Interviewer: The target is a SnoaL-like domain-containing protein from Micromonosporaceae: MSGTAEVVAFYAQSWINCDPGAVRRVIAGDAEIEWNLDQAVDDEELVQTLQRIAAFADSVTIVSTTCAGDRASLVYDCEAPFGTARMAEFVTVADGAVSEIRQVYDVVALRRYFPGLLDED

The starting antibody Fv is: VH: EVQLVQSGAEVKKPGASVKVSCKASGYTFTDHWIHWVRQAPGQGLEWIGGIDPESGFTKYRRKFQGRVTMTADTSTSTVYMELSSLRSEDTAVYYCTRSNYGDLYFAFDYWGQGTLVTVSS VL: DVQVTQSPSSLSASVGDRVTITCRSSQSTDEVLSSMGLSWYLHKPGKAPQLLIYGASNRASGVPDRFSGSGSGTDFTLTISSLQPEDFATYYCLQDLNAQWTFGQGTKVEIK

The predicted pose of the binder on its target:
């Protein structure tokens, strides 16, 4: 019996561990995903981007997790060789799966410390 | 039946490199990370790093960064771990192991038989 | 970095004894997250390690009922309710957290 906290924790640990199969297991097939408000993406693009962050980073640490009802927020510090980029995710859970993700991240820090991540290709 | 079969024992001199193989069978090779763990004489288990065979992404323990390289060959379902600049303290039994996830958990569920690497002058 | 400490480092016991081994992780941001990545392994000389417990409390397939795991947050316990001759081995916990896989130093269970 999986509550919101368990689903969200599994989601976060899955991408931090660079495990795209595990991530896909808990994201609903029709999940609505937004990068930094203006960039709607599908689950495959989300998984690929998260995998690139996790693989390049020296570490990714969950700074905080807050759950209320079917919603959660997570803050991460993604440490790269020359600096850290902070990212937040606002997540909705429905029927035991992540149904909505909205991400907010420091574009300057990600661009500076994670080479090639925010390129068009 | 899931099996991980490793290459045979190696004897090396300080400063050399060693490449240990791990051939997987009995499951879809690209669905699981492979990790490497070693045990030096009289010591406990020590995680070295891991690789995602699907993407080729790697994670290495900080102390091995720069000396270890992991690769995967999907055509033969084989992972390789190469450790360079060998020292006497690298003498150990090296294991490959499969990471797995299921109902919201992560663990190393199957292990190779181990490969003894001896570094001596 | 995540540090993991097991207690005791070794113990002597007889067949039939109840054995308890503890594992303490130095870092916990969420009780669920820590438990999700906590596993226990049995290791005998000359053999590969064997998974016993995953997700802090779930027995792996084929593992006898005498093995049980419990705990959350930073403190976890492996219990062997009635030690058998085949259970004399070294036991390790593993914390999988924040893309760091950290083994405890091990607990050697020896015949008294």
């Amino acid at each position: 019996m999986s509550g919101t906290a368990e689903v969200v924790a599994f989601y976060a640990q899955s991408w931090i561990n660079c495990d795209p199969g595990a991530v896909r297991r808990v994201i609903a097939g029709d999940a609505e995903i937004e990068w930094n408000l203006d960039q709607a993406v599908d689950d495959e693009e989300l998984v690929q981007t998260l995998q690139r962050i996790a693989a390049f980073a020296d570490s990714v640490t969950i700074v905080s997790t807050t759950c209320a009802g079917d919603r959660a927020s997570l803050v991460y510090d993604c440490e790269a060789p020359f600096g850290t980029a902070r990212m937040a995710e606002f997540v909705t859970v429905a029927d035991g799966a992540v149904s909505e993700i909205r991400q907010v991240y420091d574009v300057v820090a990600l661009r500076r410390y994670f080479p090639g991540l925010l390129d068009e290709d | 039946e899931v099996q991980l079969v490793q290459s045979g024992a190696e004897v090396k001199k300080p400063g050399a490199s060693v490449k240990v193989s791990c051939k997987a069978s009995g499951y879809t090779f690209t669905d699981h990370w492979i990790h490497w763990v070693r045990q030096a004489p009289g010591q406990g288990l020590e995680w070295i790093g891991g690789i995602d065979p699907e993407s080729g992404f790697t994670k290495y323990r900080r102390k091995f960064q720069g000396r270890v390289t992991m690769t995967a060959d999907t055509s033969t379902s084989t992972v390789y771990m190469e450790l360079s600049s060998l020292r006497s303290e690298d003498t150990a039994v090296y294991y490959c192991t499969r990471s797995n996830y299921g109902d919201l958990y992560f663990a190393f569920d199957y292990w190779g038989q181990g490969t003894l690497v001896t570094v001596s002058s | 970095d995540v540090q993991v400490t097991q207690s005791p480092s070794s113990l002597s016991a007889s067949v039939g004894d109840r054995v308890t081994i503890t594992c303490r992780s130095s870092q916990s941001t969420d009780e669920v997250l820590s438990s999700m990545g906590l596993s226990w392994y049995l290791h005998k000389p000359g053999k590969a390690p064997q998974l016993l417990i995953y997700g802090a409390s779930n027995r792996a397939s084929g593992v006898p009922d005498r093995f049980s795991g419990s705990g959350s947050g930073t403190d976890f316990t492996l219990t062997i309710s009635s030690l058998q001759p085949e259970d004399f081995a070294t036991y390790y916990c593993l914390q999988d957290l924040n893309a760091q896989w950290t083994f405890g130093q091990g607990t050697k269970v020896e015949i008294k």

Every structure here, and every verdict on binding, is computed rather than measured.

With each chain numbered sequentially, HC and LC marking the binder's heavy and light chains, and target residues unprefixed, how does HC F57I/Y101T affect the bound state?

Designer: It is predicted to be greatly stabilised, so this becomes the reference for comparison. HC I57 keeps Q51 and A55 and trades R52 for C18. HC T101 stays against F10 and A22, gives up G21 and R25, and hydrogen-bonds to D19. Smaller, branched side chains may fit better than the rings, though neither mutation is tested alone.

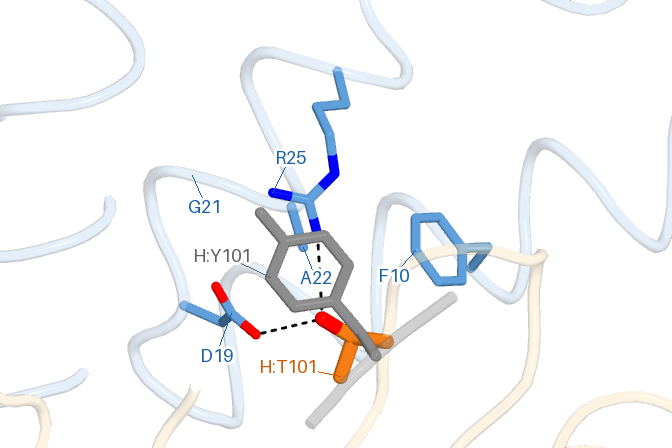
HC Y101T near target F10, D19, A22 and R25, with the old side chain gray, the new one orange and target residues blue. Only one of the repeated predictions is pictured each time, with dashes for its possible hydrogen bonds; the text counts only contacts that most of the models share.

Interviewer: Which way does affinity move with HC I57L/LC W101Y?

Designer: Downward, in the prediction. HC L57 keeps C18 and A55 but loses Q51, while LC Y101 only grazes N17, where the tryptophan rests. Either loss of packing could be responsible.

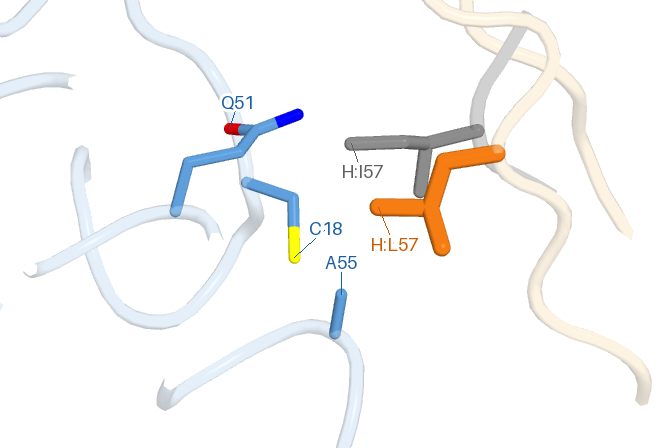
HC I57L near target C18, Q51 and A55.

Interviewer: Is HC D31S/K59G a gain or a loss?

Designer: A predicted loss. HC position 31 has no lasting target contact either way. Glycine removes the hydrogen bond from HC K59 to the A54 backbone and may loosen its loop, a plausible cause. Contacts with D19 and N17 also fade elsewhere.

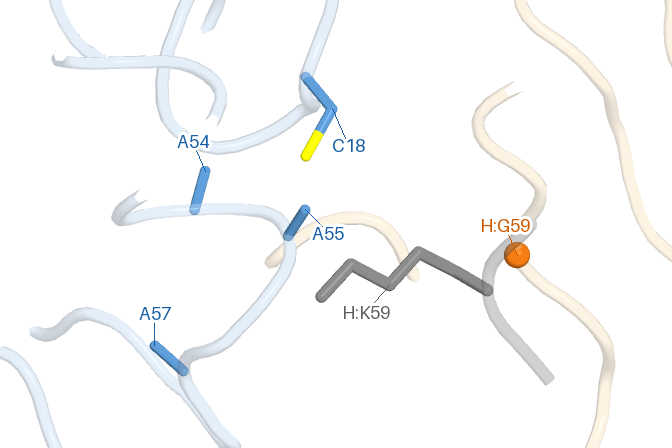
HC K59G near target A54, A55 and A57.

Interviewer: Does HC L104D/Y105F weaken the interaction?

Designer: No, the modelled interaction is essentially unaffected, and the reference stays. HC L104 leans on F10 and HC Y105 brushes it, while neither replacement engages the target. Other residues also cover F10, which may make these contacts dispensable.

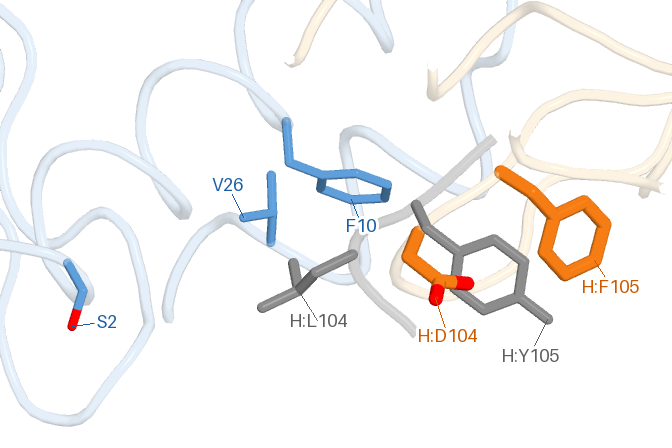
HC L104D/Y105F near target S2, F10 and V26.

Interviewer: Would HC W33S/LC W101S hurt how the binder sticks?

Designer: No real effect is expected, so it is not carried forward. The serines abandon the tryptophans' contacts with C18 and N17, including a hydrogen bond to the C18 backbone. Meanwhile HC D52 meets P20 and HC S55 hydrogen-bonds to Q51, perhaps compensating.

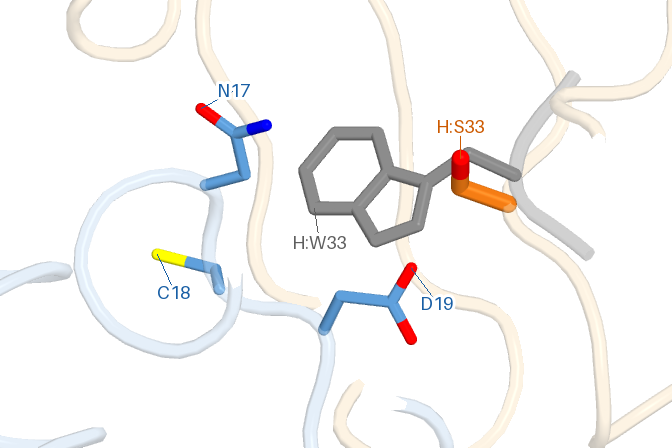
HC W33S near target N17, C18 and D19.

Interviewer: Does HC S99L/LC L97M lose or gain affinity?

Designer: It gains predicted affinity and becomes the reference. HC L99 just reaches D19, which the serine does not, and LC M97 skims Q13 as the leucine does. HC T101 even loses its bond to D19, and LC W101 leaves N17. The contacts do not explain this gain.

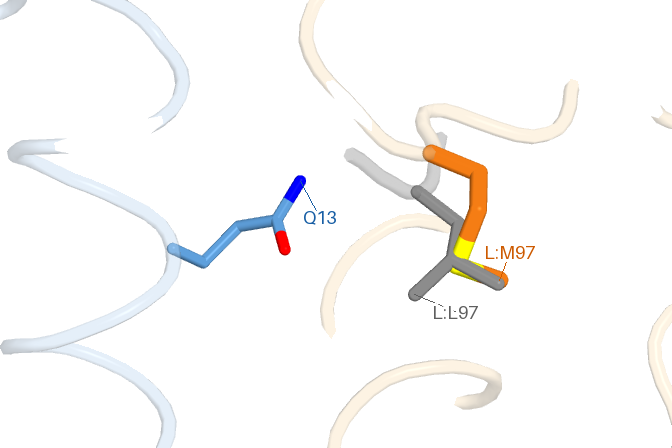
LC L97M near target Q13.

Interviewer: What does HC I57L/LC D96E do to the bound state?

Designer: It is strongly destabilised in the model. HC L57 again loses Q51. LC E96 retains the aspartate's hydrogen bonds to Q13 and N17 and also presses against Q13. Its extra methylene might crowd that polar site, but this pair cannot separate the two effects.

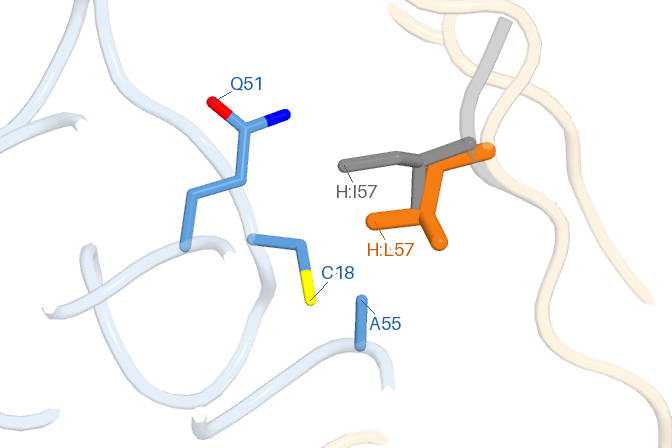
HC I57L near target C18, Q51 and A55.

Interviewer: Where does affinity go with HC I57L alone?

Designer: Downward, by prediction. This time leucine keeps C18 and Q51 but loses A55, and HC W33 loses its bond to the C18 backbone. Each leucine variant misses one of isoleucine's partners, suggesting that where the side chain branches matters. The drop is milder than the pair's, so LC D96E probably adds its own cost.

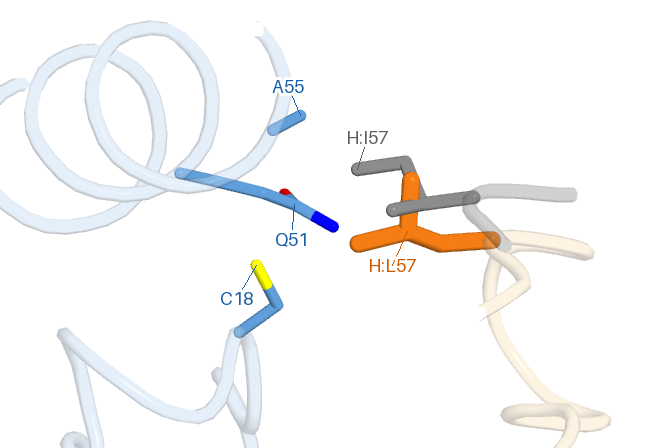
HC I57L beside target C18, Q51 and A55.

Interviewer: Is HC S55N a gain or a loss?

Designer: Seemingly a wash for computed binding, so the reference stands. Serine's hydrogen bond to Q51 gives way to glancing contacts with P20 and Q51. That bond may be worth little, as often happens when water can substitute.

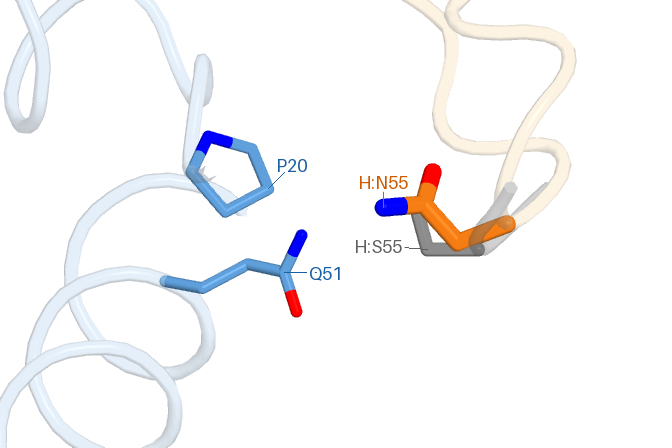
HC S55N near target P20 and Q51.

Interviewer: Does HC S55N/L104Y weaken the interaction?

Designer: No, it is predicted to be about the same, and neither mutation is kept. HC N55 again forfeits the Q51 bond, while HC Y104 lies against F10 just as leucine does. The aromatic ring apparently adds nothing useful.

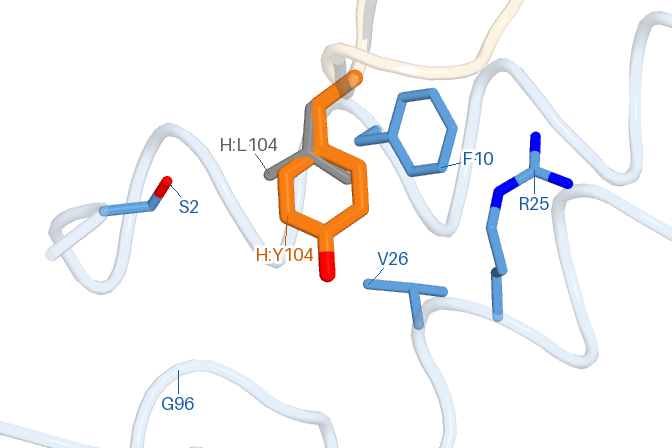
HC L104Y near target F10, R25 and V26.

Interviewer: Would LC M36W/N98H hurt binding?

Designer: Yes, it is predicted to hurt. LC W36 keeps A9 and F10 but exchanges E6 for Q13. LC H98 settles on T61, replacing faint contacts with Q13, I16, N17 and V60. Nearby, LC V32 loses E6, LC L33 loses Q13, and the LC A99 backbone loses its bond to N17. The added bulk may displace these neighbours from the target helix.

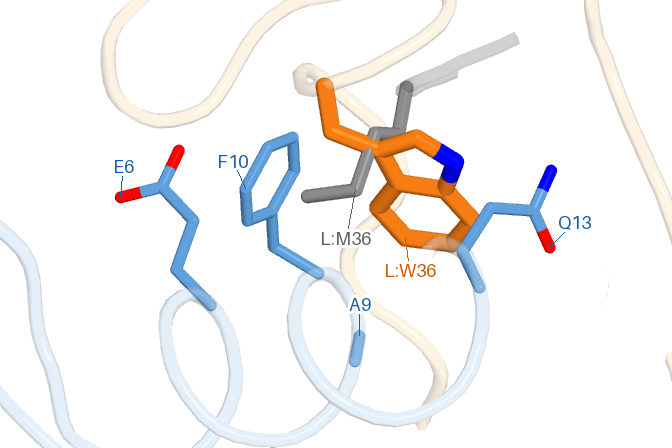
LC M36W near target E6, A9, F10 and Q13.

Interviewer: Does HC K59R/L99P lose or gain affinity against the reference?

Designer: It loses a great deal of predicted affinity. Arginine preserves the bond to the A54 backbone, and proline gives up only a slight touch on D19, so contacts hardly account for it. Proline restricts the backbone and could distort the third HC binding loop, though its effect is not isolated.

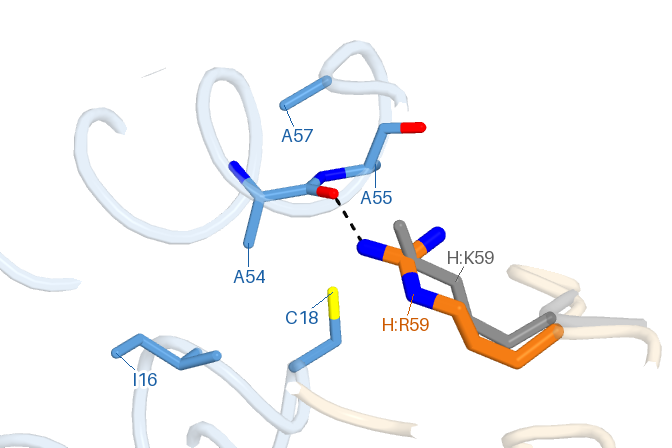
HC K59R near target C18, A54, A55 and A57.

Interviewer: How would you characterise the impact of LC G37T on the bound state?

Designer: The modelled complex is stabilised, and this becomes the reference. Glycine makes no lasting contact, whereas threonine sits against Q13. LC N98 also gains packing with V60, although LC V32 leaves A9. Threonine plausibly fills a small gap beside the helix and steadies its own loop.

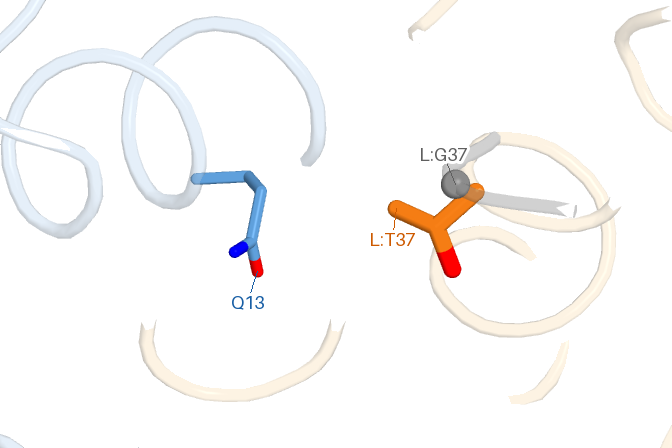
LC G37T near target Q13.

Interviewer: Which direction does affinity take with HC W33S/F106V?

Designer: Sharply downward, as computed. HC S33 loses C18 and D19, HC V106 loses F10, Q13 and S14, and LC N98 lets go of S59 and V60. Since HC W33S is tolerated in an earlier pairing, suspicion falls on valine being too short to replace the ring. That earlier background differs, however, so this remains an inference.

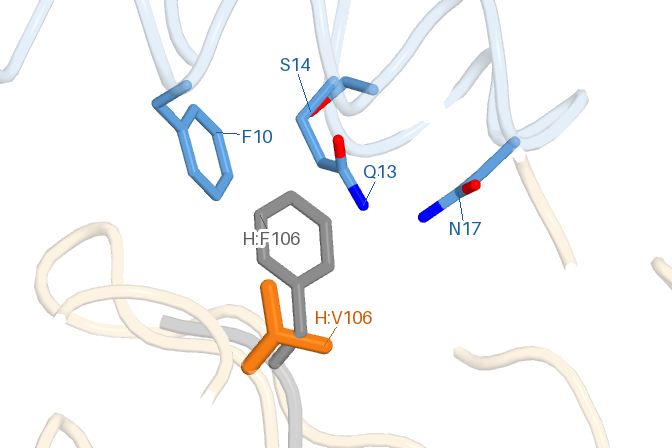
HC F106V near target F10, Q13 and S14.

Interviewer: Is LC T29V/L33N a gain or a loss?

Designer: Seemingly neither, in the prediction, so the reference holds. LC position 29 has no stable contact either way. LC N33 stays on A9 and replaces leucine's packing against Q13 with a hydrogen bond, apparently an even exchange.

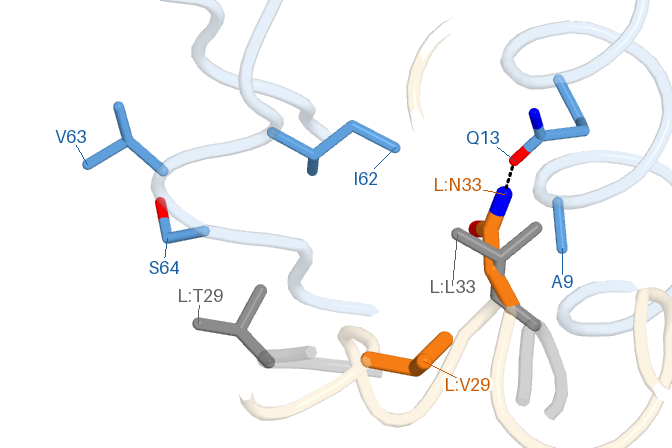
LC T29V/L33N near target A9, Q13 and I62.

Interviewer: Which design comes out best overall?

Designer: The one carrying HC F57I/S99L/Y101T and LC G37T/L97M, predicted to bind far better than the start, with a confidently modelled interface: VH: EVQLVQSGAEVKKPGASVKVSCKASGYTFTDHWIHWVRQAPGQGLEWIGGIDPESGITKYRRKFQGRVTMTADTSTSTVYMELSSLRSEDTAVYYCTRLNTGDLYFAFDYWGQGTLVTVSS VL: DVQVTQSPSSLSASVGDRVTITCRSSQSTDEVLSSMTLSWYLHKPGKAPQLLIYGASNRASGVPDRFSGSGSGTDFTLTISSLQPEDFATYYCLQDMNAQWTFGQGTKVEIK

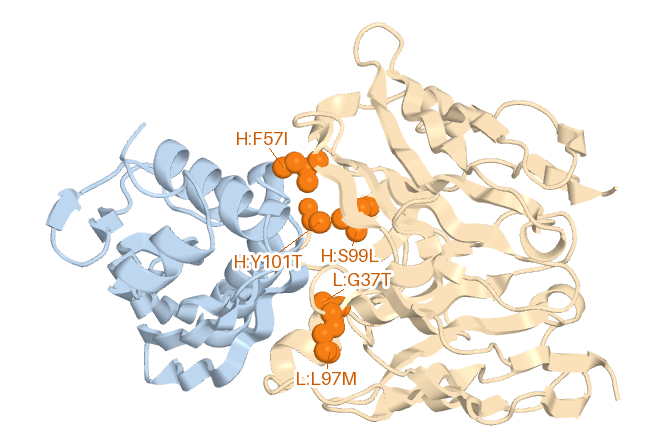
The whole final complex, with the target pale blue, the binder pale orange and side chains that differ from the start as orange spheres.

Interviewer: What does this target want from a binder?

Designer: The predictions favour snug coverage of the helix bearing F10, Q13 and N17. That means an aromatic ring at HC 106, flexible methionine at LC 36, compact threonine at LC 37 and a short hydrogen-bonding aspartate at LC 96. Around C18, Q51 and A55, they favour isoleucine at HC 57, with HC K59 reaching the A54 backbone. The choices at HC 57 and LC 37 have the clearest support, from single mutations. HC T101, HC L99 and LC M97 belong to favoured pairs, so their individual worth is uncertain.

HC 55, HC 104 and LC 33 appear tolerant despite touching the target. The predictions argue against leucine at HC 57 and, less directly, against glutamate at LC 96, glycine at HC 59, proline at HC 99, a small residue at HC 106, and added bulk at LC 36 and LC 98 together.